The starting design is an antibody Fv that sits mostly against loops of the head decoration protein from Odoribacter splanchnicus. All structures and binding effects described here are computed, and none has been measured in a laboratory.

Target sequence: MTVVNLVNEPQGVITGNDNIVIVNYFDGIRGGRSLDLTGYTEKFVKAGHILIETSDGKIQPLPVSEEAYTPLGNESASKYYGVLVATIPASKPFAAIMTRGTINPKAAPYTMSAELIAALKTALPLIDYQED

Starting design: VH: EVQLVESGGGVVQPGGSLRLSCAVSGFTFSFIVLHWVRQAPGKGLDWVSLIRWDLGLTYYADSVKGRFTISRDSSKNSLYLQMNSLRTEDTALYYCAKEPELTPGSSNLGLDIWGQGTMVTVSS VL: DIQMTQSPSSLSASVGDRVTITCRASQSIDKKLNWYQQKPGKAPKLLIYVADKLQSGVPSRFSGSGSGTDFTLTISSLQPEDFATYYCQQTESKTKTFGPGTKVDIK

Predicted starting complex, target first:
Amino acid sequence: MTVVNLVNEPQGVITGNDNIVIVNYFDGIRGGRSLDLTGYTEKFVKAGHILIETSDGKIQPLPVSEEAYTPLGNESASKYYGVLVATIPASKPFAAIMTRGTINPKAAPYTMSAELIAALKTALPLIDYQED
Amino acid sequence: EVQLVESGGGVVQPGGSLRLSCAVSGFTFSFIVLHWVRQAPGKGLDWVSLIRWDLGLTYYADSVKGRFTISRDSSKNSLYLQMNSLRTEDTALYYCAKEPELTPGSSNLGLDIWGQGTMVTVSS
Amino acid sequence: DIQMTQSPSSLSASVGDRVTITCRASQSIDKKLNWYQQKPGKAPKLLIYVADKLQSGVPSRFSGSGSGTDFTLTISSLQPEDFATYYCQQTESKTKTFGPGTKVDIK
């Protein structure tokens, strides 16, 4: 299975911006990871969503508030892990995760602040951000 | 601990202006979302406005849009509500309140911390 | 704006009673509904978020249910400290409107 495949995506229902937000895929997590979606309220996790690893090794979507990502705080025990490659249903949370490639932050599911992008450039140095 | 303390309430005539403040302490302010909620004496809760601090993103209730402006000042750790063209129906106790921050994929999870409010009376 | 209604506007009940309060949205809000308790002279207190999740420190006699347009707050065994006004709030839209409130009096 390639990391960019659209596993668990129904035909015509989750036709989103996956190949617009994921501009170039170069490398990712072999075999993918299951996401911990405890407390997650949406039906889907969309491609381009920033993923984090908790101190106990669970992989979670980066929190969102008012349609914008909430960057990890300086004292957070969690760390940035990668970028979701393909939109997945929350009921089947098997994630293809990019660690090297290019994203279009303007096509991201939620707003990526300048503070977040700066933090991600440090934490995930192999991810590039396409400007306009 | 996070604390919210409102101030700036008072008595003002219809058509007047007033600026409310909410001092925010015990929290990093980059990602905080703060709301103003008001309650007229003997009446229910009436949502007024919100700001997402880091983005300066603001939303307003239709009843106050164009008259009220929510803003923040990071150097003073303060939230403001500038109220112009005040009407008698704006008479209320004004609360500052915040959203919680710690949920994956967050949707608006309610208002977990509230101040004690500051009273605004609009009367002739 | 999404209009919220609550029923009943007030009720009286005895300690130990099961109390049910309803909230209705003018359009679907999925599970994006919160419940608050407010006692006289106090700021509101968050009880329930995301329709059915209990806020930390809130007694387990409180529960929420519903999705879409119809929501319910239940107090399984009313206690003397539960007399208060209860508000629902939708967070689906940018304007986070409250319901008009339900006053619960203890007989």

Residues are numbered sequentially along each chain. HC and LC mark the antibody's heavy and light chains, and unmarked residues belong to the target.

HC R52 hydrogen-bonds to the backbone of S65, A68 and Y69. Nearby, E66 rests against HC V33 and HC L50 and forms a salt bridge with LC K96. HC F31 lies on T70, P71 and E115, while LC V50 meets T41 and LC K32 pairs with E42.

What does HC D54→G/HC S106→I do? The aspartate only grazes S113, and the serine brushes P63 and V64. Predicted binding is greatly reduced, and the mutant cannot be placed reliably on the target. Such light contacts do not explain the loss.

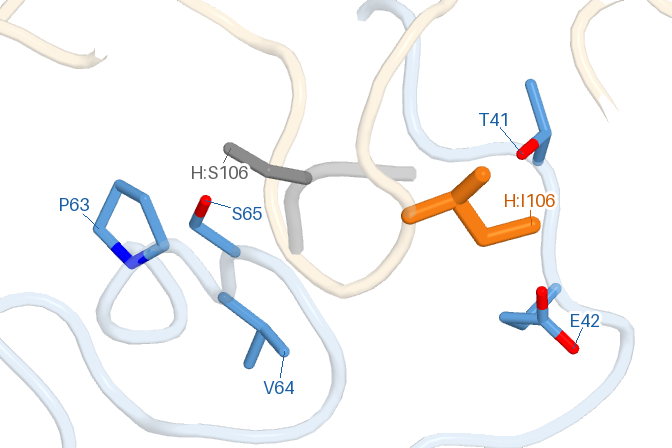
HC S106→I near P63 and V64, with the old side chain gray, the new one orange and target residues blue. Throughout, dashed lines are the polar contacts of just the one model drawn; a bond that most other predictions lack is treated as absent in the text.

How does HC F31→M/HC L55→I/HC L57→Y fare? The phenylalanine covers T70, P71 and E115, HC L55 leans on S113, and HC L57 just reaches E66. The modelled interaction gets much weaker, with no dependable bound structure. Losing the flat ring against P71 may matter, though either leucine change could also be responsible.

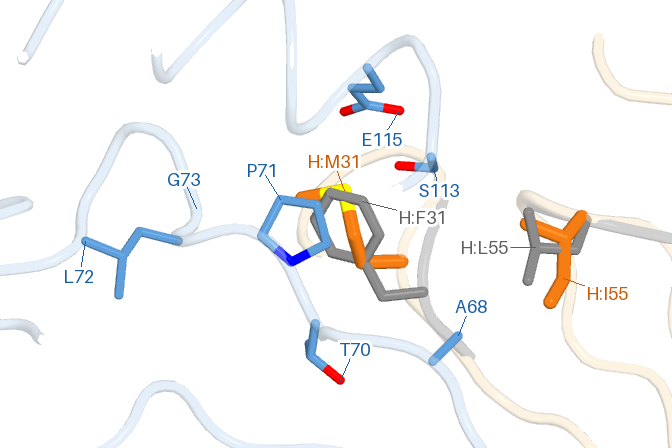
HC F31→M/HC L55→I with T70, P71, S113 and E115.

What follows from HC R52→V/HC L55→N/HC E99→Y? The arginine holds the backbone of S65, A68 and Y69, and the leucine contacts S113. The glutamate hydrogen-bonds to S65, close to the similarly charged E66. The result is a large predicted loss, and the new contacts are uncertain. A valine side chain cannot donate the arginine's hydrogen bonds, which is one plausible cause.

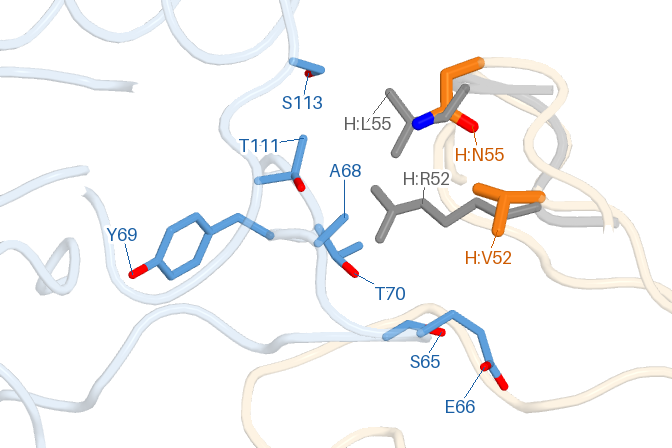
HC R52→V/HC L55→N overlaid on the starting pose, beside S65, A68, Y69 and S113.

What about HC E99→H/LC K96→Y? Both original residues sit by E66, the glutamate as a like charge bonded to S65 and the lysine as a salt-bridge partner. Predicted binding is weaker, and no clear binding geometry emerges. Losing the salt bridge may outweigh any relief from repulsion.

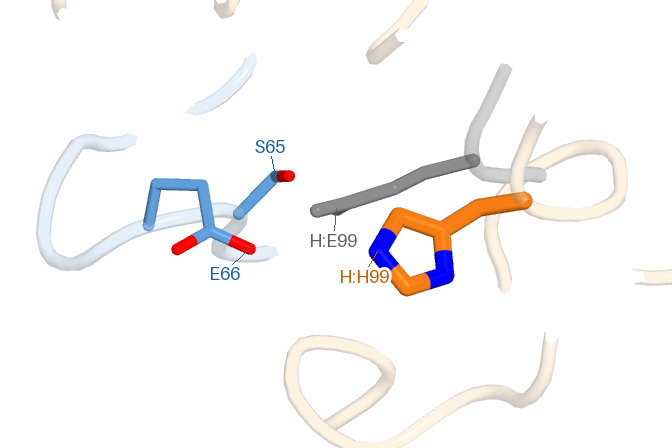
HC E99→H beside S65 and E66.

How does the complex respond to HC L50→F/HC R52→Y/HC G105→F? The leucine supports E66, the arginine grips the neighbouring backbone, and the glycine skims Y40, P61 and P63. This mutant is predicted to destabilize the complex severely. Its placement is unresolved, but the added rings may crowd the interface, and tyrosine is unlikely to reproduce the arginine's bonding.

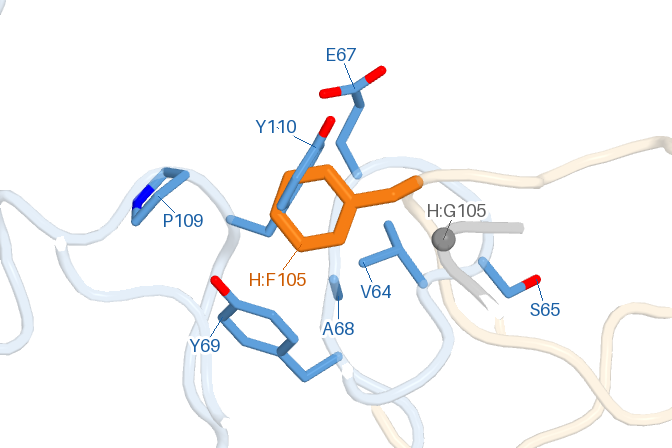
HC G105→F overlaid on the starting pose, with V64, S65, Y69 and Y110.

What comes of HC R52→Y/HC E99→N/HC P104→I? The arginine bonds to the backbone around A68, the glutamate bonds to S65, and the proline rests on Q60. Predicted binding is far weaker, with no trustworthy view of the new contacts. Arginine removal is again a suspect, and replacing proline could also loosen CDR-H3, the third heavy-chain binding loop.

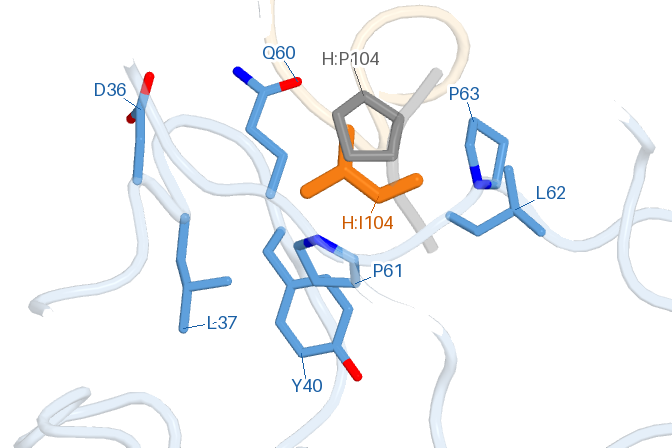
HC P104→I with Y40, Q60, P61 and P63.

What is the effect of HC R52→K/HC L57→F/HC Y59→N? The arginine engages S65, A68 and Y69, while the leucine and tyrosine lightly touch E66. There is a large predicted loss, and the bound arrangement is uncertain. Lysine keeps the charge but lacks arginine's broad, flat hydrogen-bonding group, so charge alone may be insufficient. The accompanying changes leave that unproven.

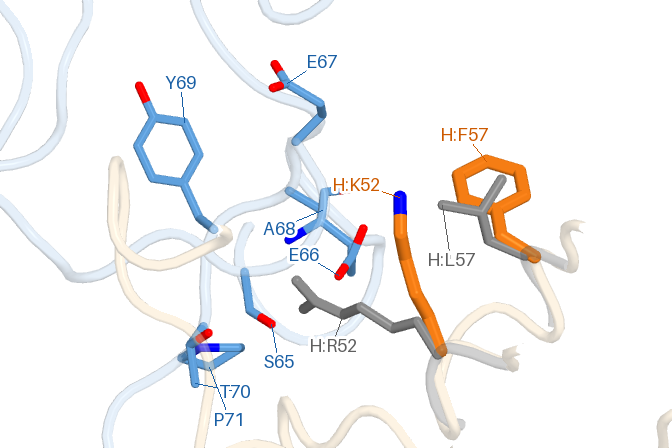
HC R52→K/HC L57→F overlaid on the starting pose, near S65, E66, A68 and Y69.

What happens with HC S107→N/HC N108→H/LC K94→R? The serine grazes T41, E42 and V64, the asparagine grazes E66, and the lysine has no lasting target contact. Predicted binding is improved, and this mutant replaces the start as the working design. HC N107 hydrogen-bonds to T41, while HC H108 rests on T41 and bonds to E42. LC R94 lies along E67 and forms a salt bridge with it. The larger side chains seem to reach polar partners that were underused, though the credit cannot be divided among them.

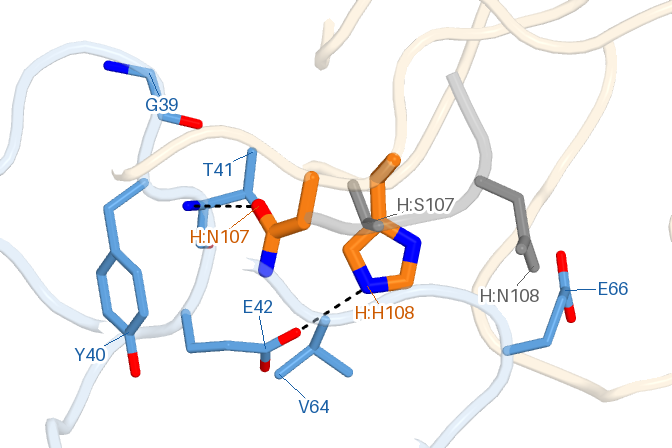
HC S107→N/HC N108→H with T41, E42, V64 and E66.

How does HC E99→Q/HC L102→F compare? In the working design, the glutamate's charge sits near E66, and the leucine spans P63, V64 and S65. Predicted binding is essentially unchanged, so neither change is kept. Neutral HC Q99 hydrogen-bonds to S65, but HC F102 contacts only P63. HC P104 also loses its packing against Q60, and HC G105 its backbone bond to P61. Reduced repulsion and a poorer loop fit may cancel out.

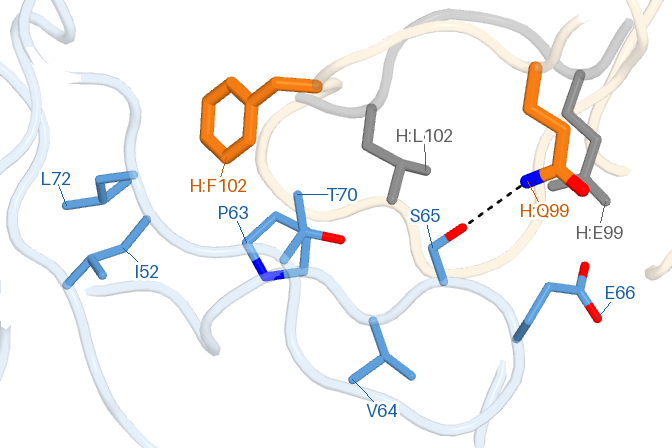
HC E99→Q/HC L102→F beside P63, V64, S65 and E66.

Where does HC L50→Y/HC G105→H lead? The leucine contacts E66, and the glycine's backbone hydrogen-bonds to that of Y40 and P61. The modelled interaction gets far weaker, without a reliable placement. As in the mutant with phenylalanine at both positions, rings may fit poorly at one site or both.

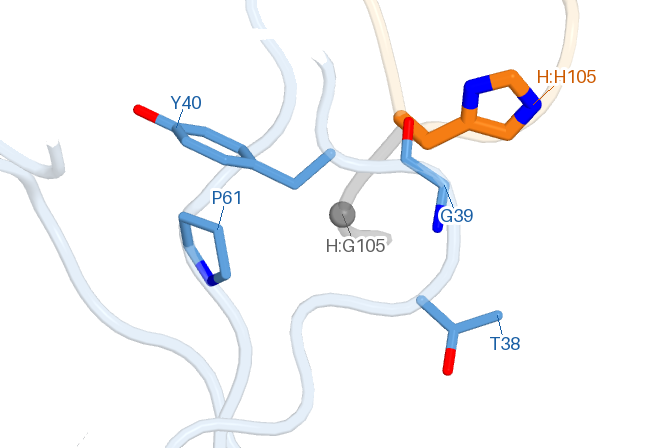
HC G105→H with T38, G39, Y40 and P61.

What does HC F31→H/HC R52→S bring? The phenylalanine lies on T70 and P71, and the arginine holds the backbone of S65, A68 and Y69. Predicted binding is sharply reduced, leaving the new contacts undefined. Serine is probably too short to span that backbone, although the more polar ring at HC 31 may contribute.

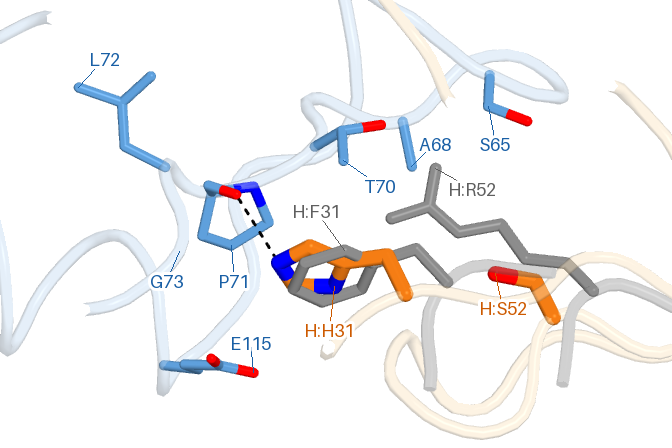
HC F31→H/HC R52→S near S65, A68, T70 and P71.

And HC L102→I/HC G105→L/LC R94→F? The leucine covers P63 through S65, the glycine bonds to the Y40 and P61 backbone, and the arginine pairs with E67. The combination is predicted to destabilize the complex. HC I102 retains only P63. HC L105 nestles against L37 through Y40 and P61 without the backbone bonds, and LC F94 touches E66 and E67 with no salt bridge. Nonpolar contact appears to be a poor exchange for those polar interactions.

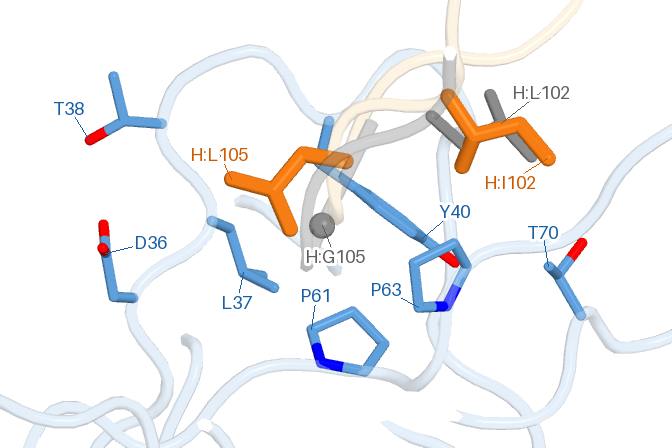
HC L102→I/HC G105→L with L37, T38, Y40, P61 and P63.

How does HC E99→I/HC T103→W/HC N107→L turn out? The glutamate neighbours E66, the threonine brushes P63, and the asparagine hydrogen-bonds to T41. A large predicted loss follows, with no convincing bound structure. Leucine's side chain cannot bond to T41, and tryptophan may be too bulky, but neither explanation is tested alone.

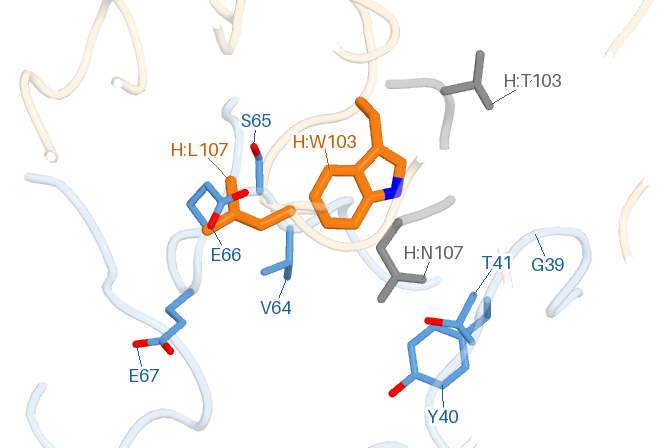
HC T103→W/HC N107→L overlaid on the working design's pose, with T41, V64 and E66.

What results from HC F31→Y/HC L102→P/HC S106→N? The phenylalanine meets T70 and P71, the leucine spans P63 through S65, and the serine skims T38, G39, P63 and V64. Predicted binding is much stronger, making this the working design. HC P102 keeps the leucine's contacts and adds T70, while HC P104 gains P61. HC Y31 rests on T70, and HC N106 only grazes G39 and T41. Proline may hold CDR-H3 in a better-fitting shape, though the other changes could share the credit.

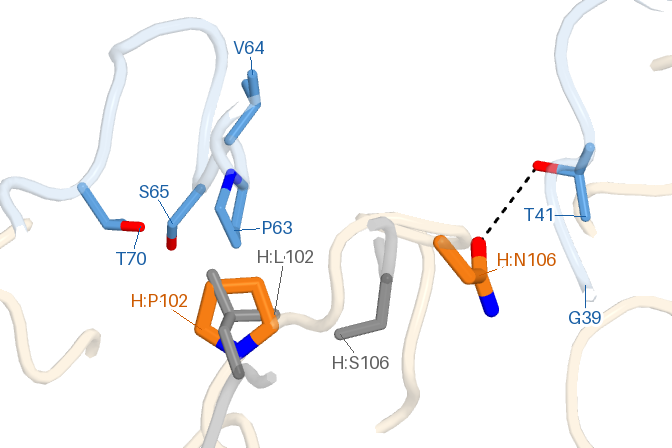
HC L102→P/HC S106→N with G39, T41, P63, V64, S65 and T70.

What does HC E101→P/HC G105→K do? The glutamate has no persistent target contact, and the glycine now shares a backbone hydrogen bond with T41. The modelled interaction gets stronger, and both changes are kept. HC K105 preserves that bond, lies against D36 and T38, forms a salt bridge with D36 and bonds to the T38 backbone. Elsewhere, HC F29 reaches T70, HC Y31 gains P71 and a hydrogen bond to E115, and HC D54 no longer sits near the like charge of E115. A flexible, positive side chain plausibly suits the acidic D36, while the proline may help indirectly by shaping the loop.

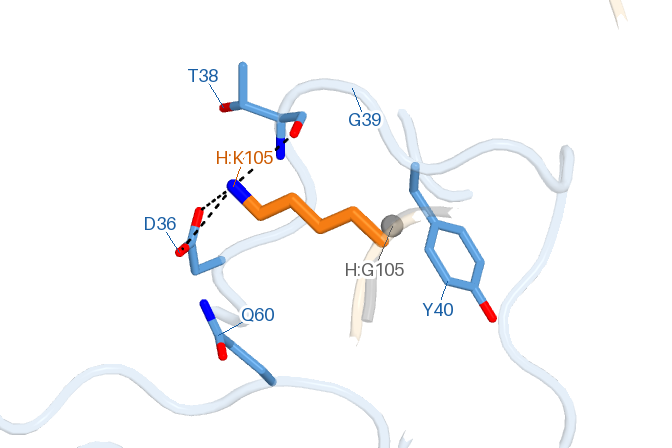
HC G105→K with D36, T38, G39 and Y40.

That mutant is the best design overall, with a confidently modelled interface and much stronger predicted binding than the start. It carries HC F31→Y/HC E101→P/HC L102→P/HC G105→K/HC S106→N/HC S107→N/HC N108→H/LC K94→R.

Final design: VH: EVQLVESGGGVVQPGGSLRLSCAVSGFTFSYIVLHWVRQAPGKGLDWVSLIRWDLGLTYYADSVKGRFTISRDSSKNSLYLQMNSLRTEDTALYYCAKEPPPTPKNNHLGLDIWGQGTMVTVSS VL: DIQMTQSPSSLSASVGDRVTITCRASQSIDKKLNWYQQKPGKAPKLLIYVADKLQSGVPSRFSGSGSGTDFTLTISSLQPEDFATYYCQQTESRTKTFGPGTKVDIK

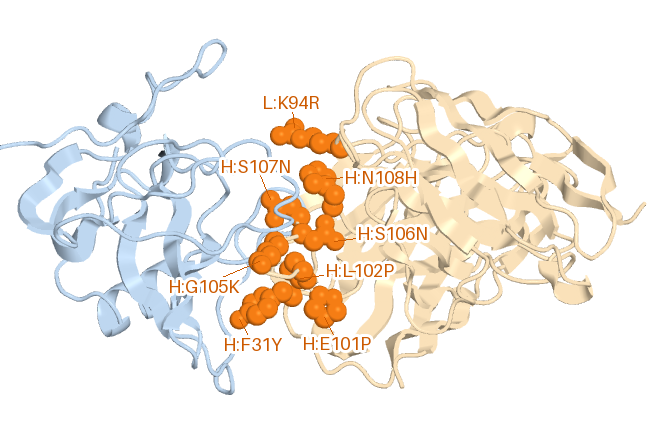
The whole final complex, with the target pale blue, the binder pale orange and side chains that differ from the start as orange spheres.

What does this target want from a binder? The predictions favor positive side chains facing its acidic loops: HC K105 at D36, LC K32 at E42, LC K96 at E66 and LC R94 at E67. They favor arginine at HC 52 for the backbone of S65, A68 and Y69, tyrosine at HC 31 for T70, P71 and E115, and leucine at HC 50 beside E66. CDR-H3 does best with prolines at HC 102 and HC 104 against the stretch around P63, and with hydrogen-bonding residues at HC 107 and HC 108 by T41 and E42.

The predictions argue against replacing HC R52, placing rings at HC 50 and HC 105, or trading salt bridges and hydrogen bonds for hydrophobic bulk. Because every mutant combines changes, each single-position preference remains an inference.